The binder covered an exposed strand of the Halomonas lipopolysaccharide export protein LptA, the largely nonpolar surface beside it, and a stretch of loop near the N-terminus.

Target sequence: MKAFVRTALFALAVPLSAAAQNSQAPVEVEADRLDLDQRAGTAVYSGNVDIRQGNMQLRGERVEIQRNEAGELSLITATGERAYLRNQLENEETPMEGWGRRVIYHVAERRVELIDQAELTQGGDQFNGGRLEYFIDREVVQARSDVSGSEPQRIRMTLQPAQ

Starting binder, a 64-residue minibinder: SDEAYRLFIRLLAEALGITDEEEIERLIEERDPSEAASLAFQLFLSGPGRFRVRLDENGDVSIR

The two are predicted to dock like this:
Amino acid sequence: MKAFVRTALFALAVPLSAAAQNSQAPVEVEADRLDLDQRAGTAVYSGNVDIRQGNMQLRGERVEIQRNEAGELSLITATGERAYLRNQLENEETPMEGWGRRVIYHVAERRVELIDQAELTQGGDQFNGGRLEYFIDREVVQARSDVSGSEPQRIRMTLQPAQ
Amino acid sequence: SDEAYRLFIRLLAEALGITDEEEIERLIEERDPSEAASLAFQLFLSGPGRFRVRLDENGDVSIR
Repeated sequence: MKAFVRTALFALAVPLSAAAQNSQAPVEVEADRLDLDQRAGTAVYSGNVDIRQGNMQLRGERVEIQRNEAGELSLITATGERAYLRNQLENEETPMEGWGRRVIYHVAERRVELIDQAELTQGGDQFNGGRLEYFIDREVVQARSDVSGSEPQRIRMTLQPAQ
Repeated sequence: SDEAYRLFIRLLAEALGITDEEEIERLIEERDPSEAASLAFQLFLSGPGRFRVRLDENGDVSIR
């Protein structure tokens, strides 16, 4: 029986000597296909993509990873219907979770954009819009008007009552 | 082919500094697509280079 021959799992323990060595956890990537171009500095994963590092998870139908001129990871772009991001911070009882048809992680800035039908939940709070930004280190959410023009298009927020 | 896969693993080993011949032969013989994808990702993270690597859902690898 040859069940689940589609094994896109690879466990990656990467002790990289690049300048971006702050993360202690290995990056694990699952996908059906990979197209890597060293000269262009791009890697494209497609087909049920699931990327994990420590408490962070990114899922999508397609994920493109880019390096800058110094060879450091610079941009990670996930797309899907919808792409998904999860981040569990220390001292948080629930994870931050985000959705968007496009999710962009700006590695150097530690900033996440959720674009098109964007939704983010954190600590019982919920945000919706066409574009949301999340700063991982500061746990700050910024929202902008919907760029896609469908419904709903307004920024919406639900906050826990103060005691 | 077997020759292409063997060349692929040897190239990755050279680029990544893997010198244990027993380990290299194991990688070639086992032909595990997840290990191959992991090595390709390590190559990508190692910096600029000249290779184009493609891995498909059947575990087939090509290098340019």

All structures and binding effects described here were computed, and none was measured.

In the starting model, binder residues F51, V53, L55 and E57 made backbone hydrogen bonds along the target from Q38 to D32. The binder's third helix lay alongside, with F41 against target L12, V27, Y45 and I65, and F44 among target L36, G41, T42, A43, I65, Q66, R67 and L73. Every substitution below was in the binder, and each variant was built on the current lead, initially the starting design.

With F44Y+R50Q+L55E, the binder was predicted to hold the target more loosely. No reliable pose emerged. Binder R50 had only grazed target Q38 and R39, so the other changes seem likelier causes: tyrosine added a hydroxyl to a closely packed ring, and glutamate put a charge beside the target's nonpolar L34.

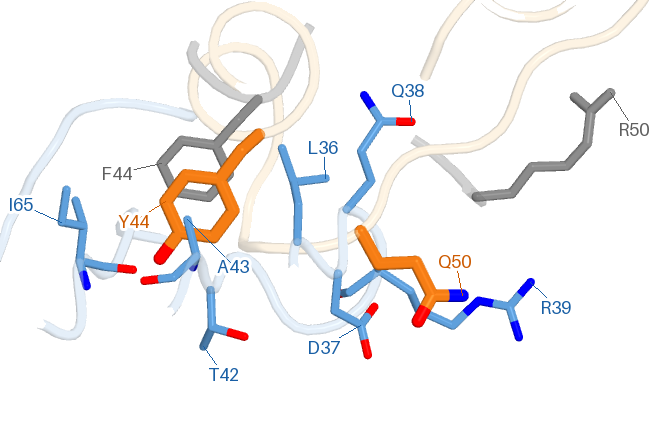
F44Y and R50Q laid onto the earlier pose near target L36, Q38, R39 and I65, with old side chains gray, new ones orange and target residues blue. These views use one predicted model apiece and draw its polar contacts as dashes; the text follows the consensus of the predictions, so the two can differ.

Benchmarked against the current lead, A40Y+R50F+L55F ranked lower for predicted binding. Three aromatic rings arrived together, one replacing the small binder A40 that just reached target L34 and L36. Crowding is plausible, but the model could not place this variant with confidence.

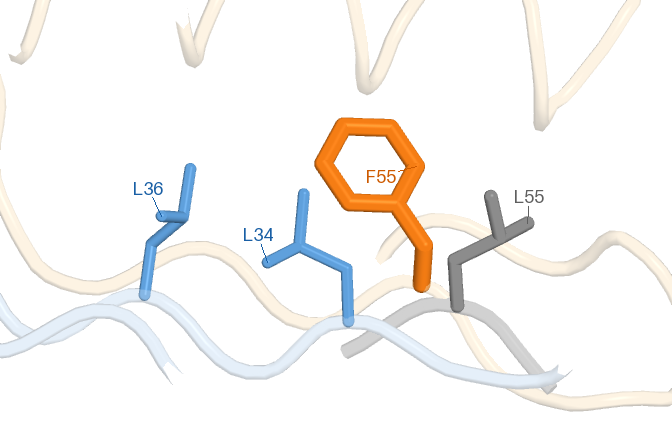
L55F beside target L34 and L36.

Swapping in F44M gave a weaker binder in the prediction. The helix's phenylalanine had spanned the target from L36 to I65 and L73, and with methionine the docking became uncertain. Both side chains are hydrophobic, which suggests that the site also depended on a broad, rigid shape.

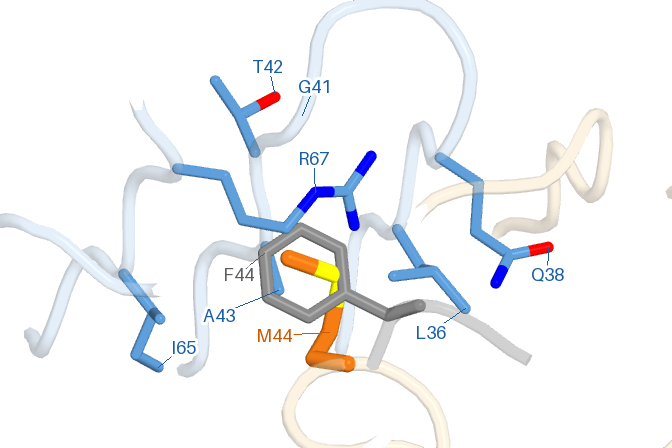
F44M among target L36, G41, A43, I65 and R67.

Q42E+F44Y+R54K weakened computed binding. Binder Q42 had rested on target L12, an unpromising neighbor for a negative charge, while R54K conservatively changed a residue that hardly met target L34. Both variants containing F44Y lacked a dependable pose, which cast suspicion on the tyrosine without isolating it.

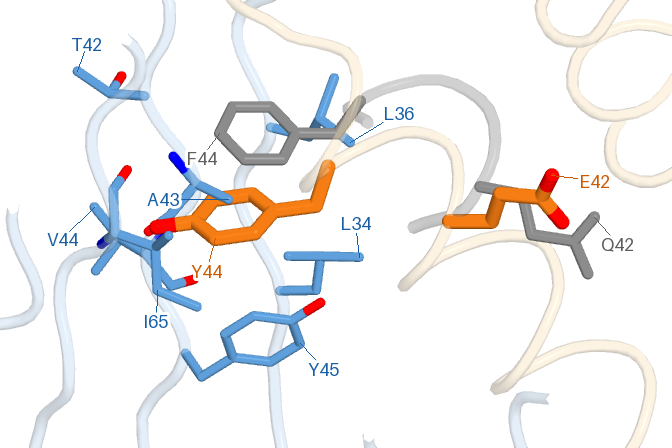
F44Y and Q42E laid onto the earlier pose, with target L36, A43, Y45 and I65.

For F44E+R52Y+V53A, the prediction was a looser hold on the target. The variant offered a carboxylate to the nonpolar site around target L36 and I65, removed the arginine that had formed salt bridges with target D35 and D37, and shortened a strand residue. Any of these could explain why it found no convincing position.

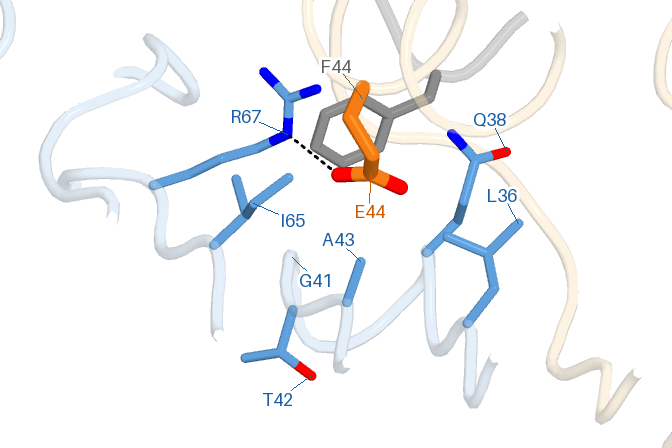
F44E near target L36, A43, I65 and R67.

Compared with the current lead, L45W ranked lower in modelled binding. The binder's leucine had nestled against target V14 and L73. Tryptophan is also hydrophobic but much bulkier, and it may not have fitted there, although the resulting pose was too uncertain to show a clash.

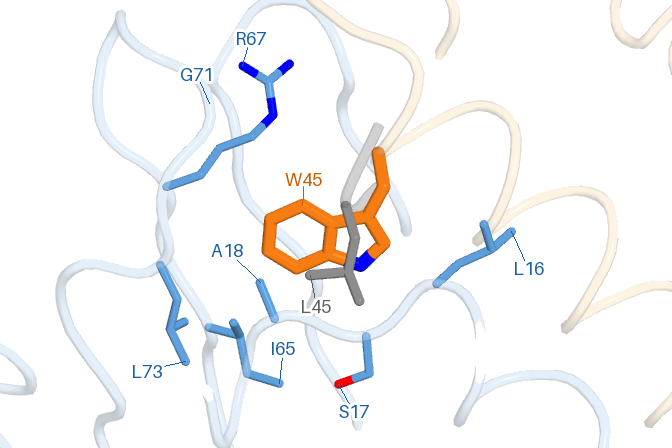
L45W near target L16, I65, R67 and L73.

Introducing L43F+F44P+F51R left a binder expected to be weaker. Binder residues 43 and 51 had both contacted target Q38, but their new contacts could not be assigned reliably. Proline was the obvious suspect, since it removed the ring at 44 and tends to disrupt a helix.

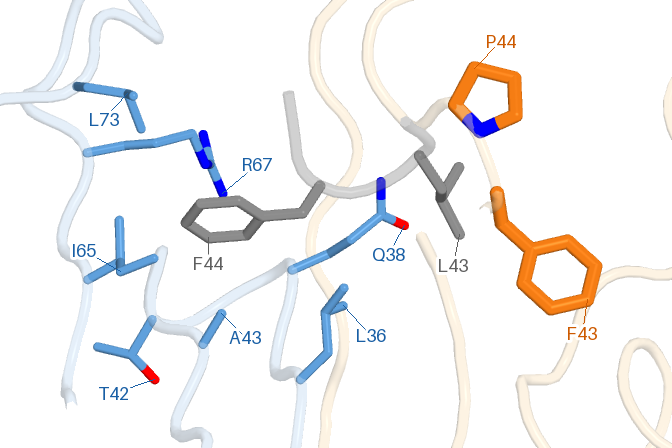
F44P and L43F laid onto the earlier pose near target L36, Q38, I65 and R67.

L55M greatly strengthened predicted binding. This strand position kept its backbone hydrogen bonding to target L34, and the methionine now packed against that residue as well. An unbranched, flexible side chain may have settled more easily onto the neighboring strand. The binder's helix also gained contacts, A37 with target V29 and F41 with target I51, suggesting that the wider interface had adjusted. This variant became the current lead.

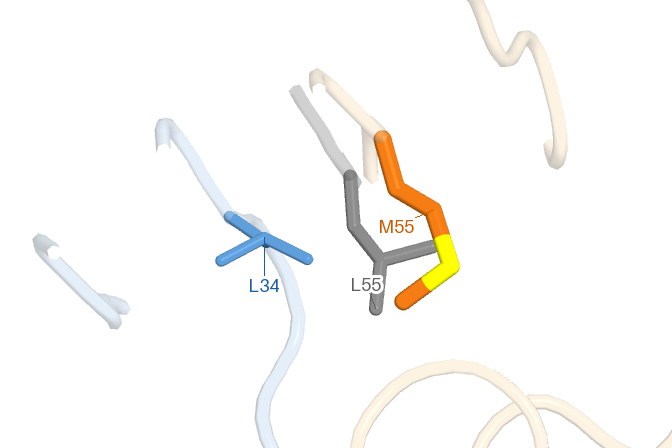
L55M beside target L34, with the old binder laid onto the new pose.

With A40F+Q42M+F44I, modelled binding was far looser. In the current lead, binder A40 touched target L34, Q42 touched target L12, and F44 filled its usual site. The variant had no trustworthy pose. A ring may have been too large at 40, and a branched isoleucine a poor replacement for the ring at 44.

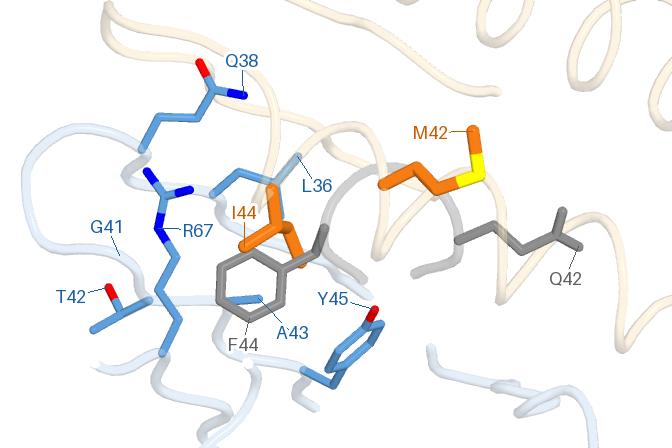
F44I and Q42M with target L36, A43, Y45 and R67.

Set against the current lead, A40L+L45Y+F51V ranked far lower for computed binding. It enlarged binder residues facing target L34, V14 and L73, and shrank one lying on target Q38. No clear docking resulted. The outcome echoed the earlier enlargements at 40 and 45, though these substitutions could not be judged separately.

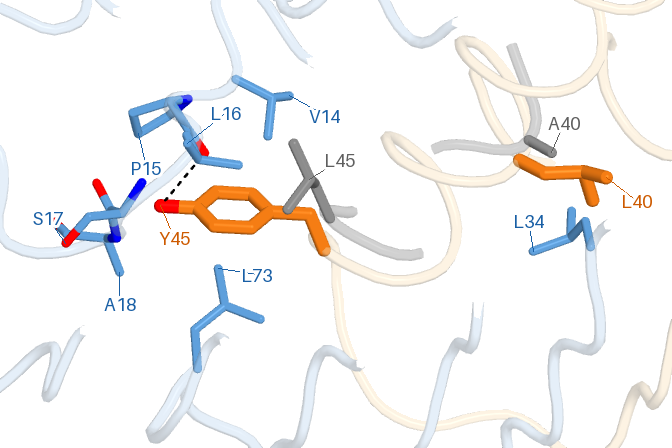
L45Y and A40L near target V14, L16, L34 and L73.

Swapping in A37L+L43F+E57A produced a stronger binder in the model. Alanine at binder position 37 had packed only on target V29, whereas leucine also reached E30, A31, L34 and Y45. Phenylalanine at 43 stayed against target Q38 and extended to L36. Alanine at 57 gave up a salt bridge to target R33 but retained the backbone hydrogen bonding to D32.

Elsewhere, binder F44 lost touch with target L73, and V53 stopped packing on target L36. The broader nonpolar coverage from the helix probably outweighed these losses, although no substitution was tested alone. All three were carried into the current lead.

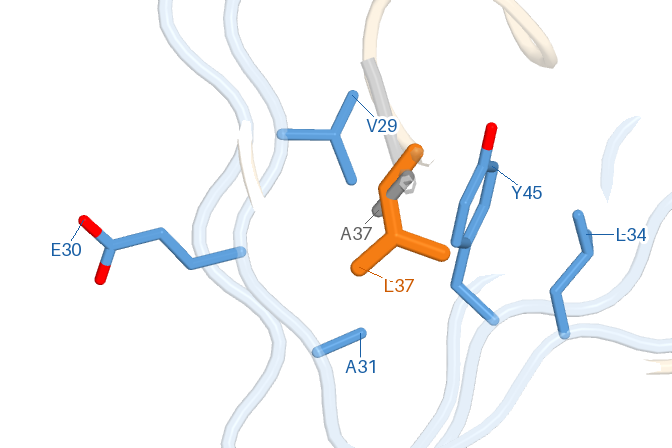
A37L against target V29, E30, A31, L34 and Y45.

E23R+A40S+F43E sharply weakened predicted binding. Binder position 23 had no lasting target contact before or after. Serine at 40 gained a hydrogen bond to target Y45, and glutamate at 43 gained one to target Q38, but the ring's packing on L36 and Q38 disappeared, along with some backbone hydrogen bonds. The new polar contacts apparently did not repay those losses.

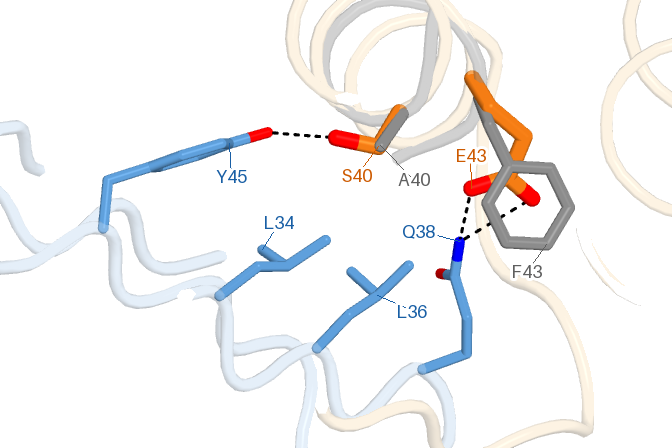
F43E and A40S with target L34, L36, Q38 and Y45.

For Q42E+R50D+M55L, the model indicated looser binding. Binder D50 gained a salt bridge with target R39, but E42 lost the glutamine's contact with target F10 and only brushed V27. Leucine at 55 kept the backbone pairing with target L34. Reversing the earlier L55M gain may have contributed, though the listed contacts at that position did not change.

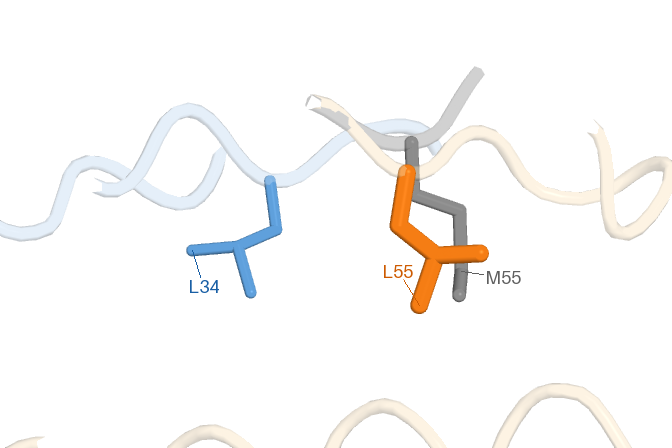
M55L beside target L34.

Benchmarked against the current lead, F41V ranked far lower for predicted binding. The binder's phenylalanine had bridged target V27, V29, Y45 and I65. Valine still touched V27 and Y45 but no longer reached V29 or I65, so it probably left this hydrophobic patch underfilled.

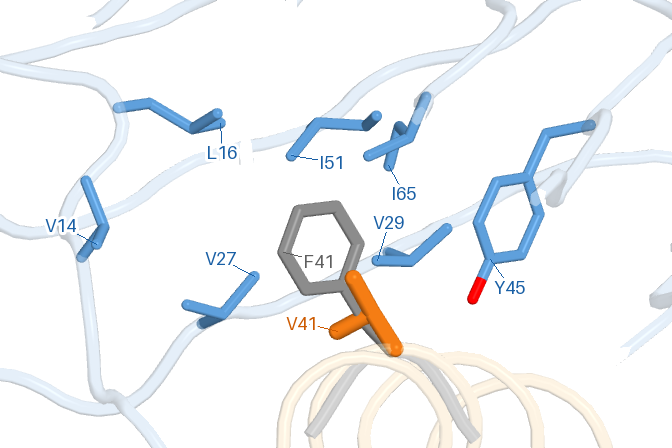
F41V among target V27, V29, Y45 and I65.

Putting in F44L made a much weaker binder by computation. Leucine kept contact with target G41, T42 and I65, and the backbone hydrogen bond to R67 survived. Packing on target L36, A43 and R67 was lost, however, and binder F41 no longer packed on target Y45. As with methionine, hydrophobicity without the ring seemed insufficient.

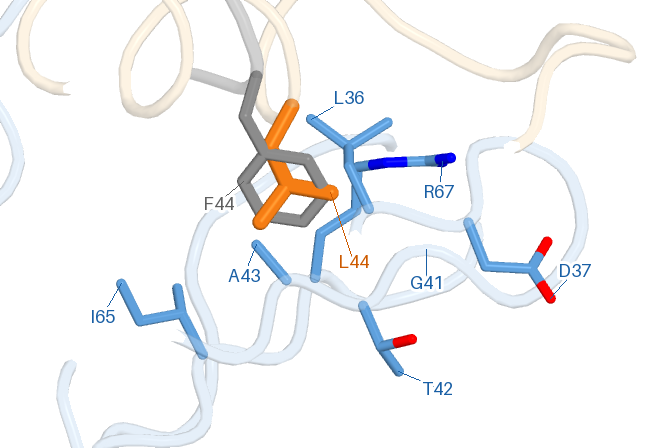
F44L with target L36, G41, T42, A43, I65 and R67.

F44T greatly weakened modelled binding and left the binder's placement uncertain. Threonine is short, partly polar and unfavorable in helices, so it was unlikely to cover the target surface from L36 to I65 as phenylalanine had.

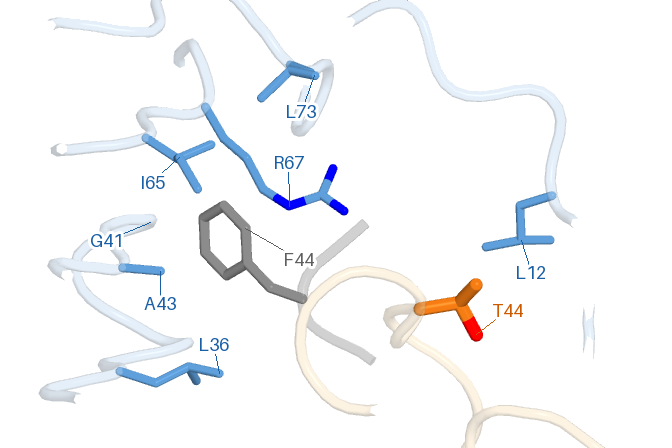
F44T laid onto the earlier pose near target L36, A43, I65 and R67.

With Q42F+F44L+M55F, the binder was expected to hold the target far more loosely. The new ring at 42 reached target L9, L12 and V27, and F55 preserved the backbone pairing with target L34. Leucine at 44 again missed target L36 and A43. F44L had been costly by itself, and the added rings did not rescue it.

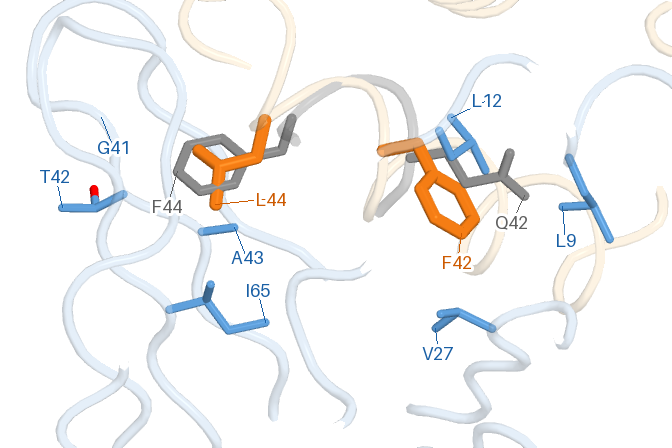
F44L and Q42F with target L9, L12, V27, A43 and I65.

Relative to the current lead, L27A+F41Y+D56E ranked far lower in computed binding. Binder A27 scarcely reached target L9, and E56 gained a salt bridge with target R33. Tyrosine at 41 stayed on target V27 and I65 but no longer packed on V29 or Y45. Its hydroxyl may have suited the patch poorly, or shortening L27 may have loosened the binder's own fold.

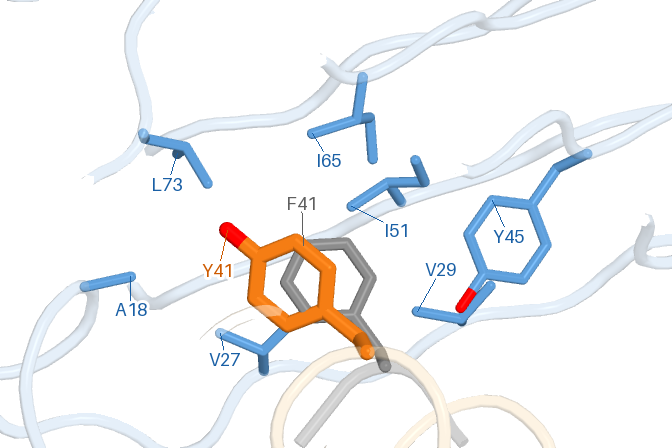
F41Y among target V27, V29, Y45 and I65.

Swapping in L12I+P48A+F51Y gave a stronger binder in the prediction. Binder position 12 stayed out of steady contact with the target. Replacing proline at 48 freed a backbone amide and may have relaxed the loop, and both A48 and binder F43 gained backbone hydrogen bonds to target Q38. Y51 kept its backbone pairing with Q38 but no longer packed on it.

Binder G49 and R50 lost hydrogen bonds, so the contacts only partly explained the gain. The salt bridge between binder R52 and target D35 also vanished, as it had in several weaker variants, making it a poor guide to outcome. This variant became the current lead.

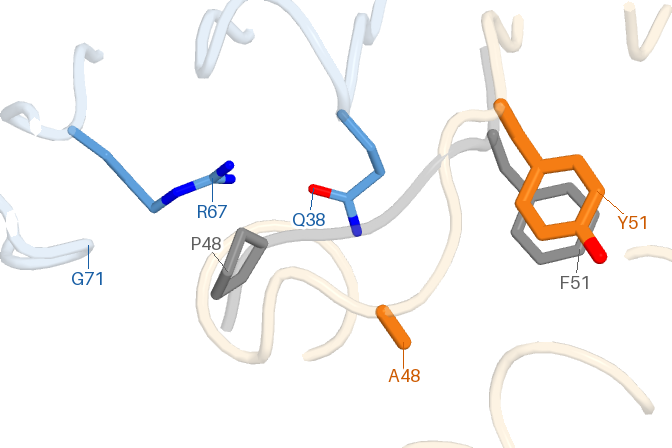
F51Y and P48A near target Q38, R67 and G71.

That lead was the best design overall, with a confidently modelled interface and predicted binding far above the start. It carried L12I+A37L+L43F+P48A+F51Y+L55M+E57A.

Final binder: SDEAYRLFIRLIAEALGITDEEEIERLIEERDPSEALSLAFQFFLSGAGRYRVRMDANGDVSIR

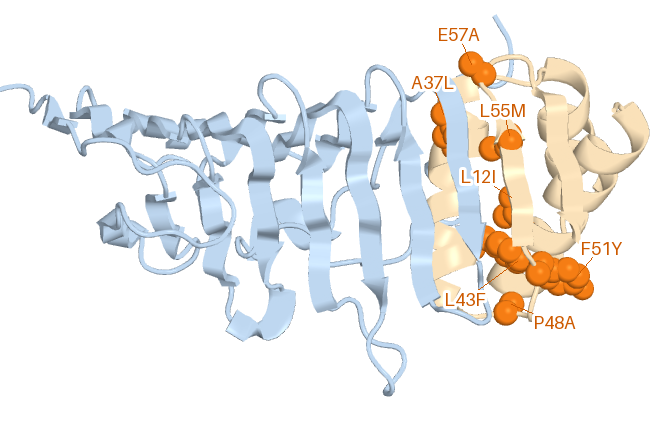
The final complex, with the target pale blue, the binder pale orange and side chains that differ from the start as orange spheres.

For this target, the predictions favored a nonpolar helix face beside a strand paired through its backbone. Binder position 44 needed phenylalanine to span target L36, A43 and I65, and every variant replacing it fared worse. Position 41 likewise favored phenylalanine, against target V27, Y45 and I65. Leucine at 37 and phenylalanine at 43, introduced together, extended the coverage toward target V29, L34 and L36. Leucine suited 45, next to target V14 and L73, and no replacement for alanine at 40 appeared in an improved variant.

Along the strand, the predictions favored keeping binder residues 51, 53, 55 and 57 paired with target Q38, L36, L34 and D32, with methionine at 55 giving the clearest single gain. In the final model, binder R52 and R54 met the target's acidic D37 and D35, and the loop with A48 and Y51 held Q38, though their individual worth was not established. The predictions argued against shrinking the rings at 41 and 44, adding bulk at 45, and trading nonpolar packing for a new hydrogen bond or salt bridge.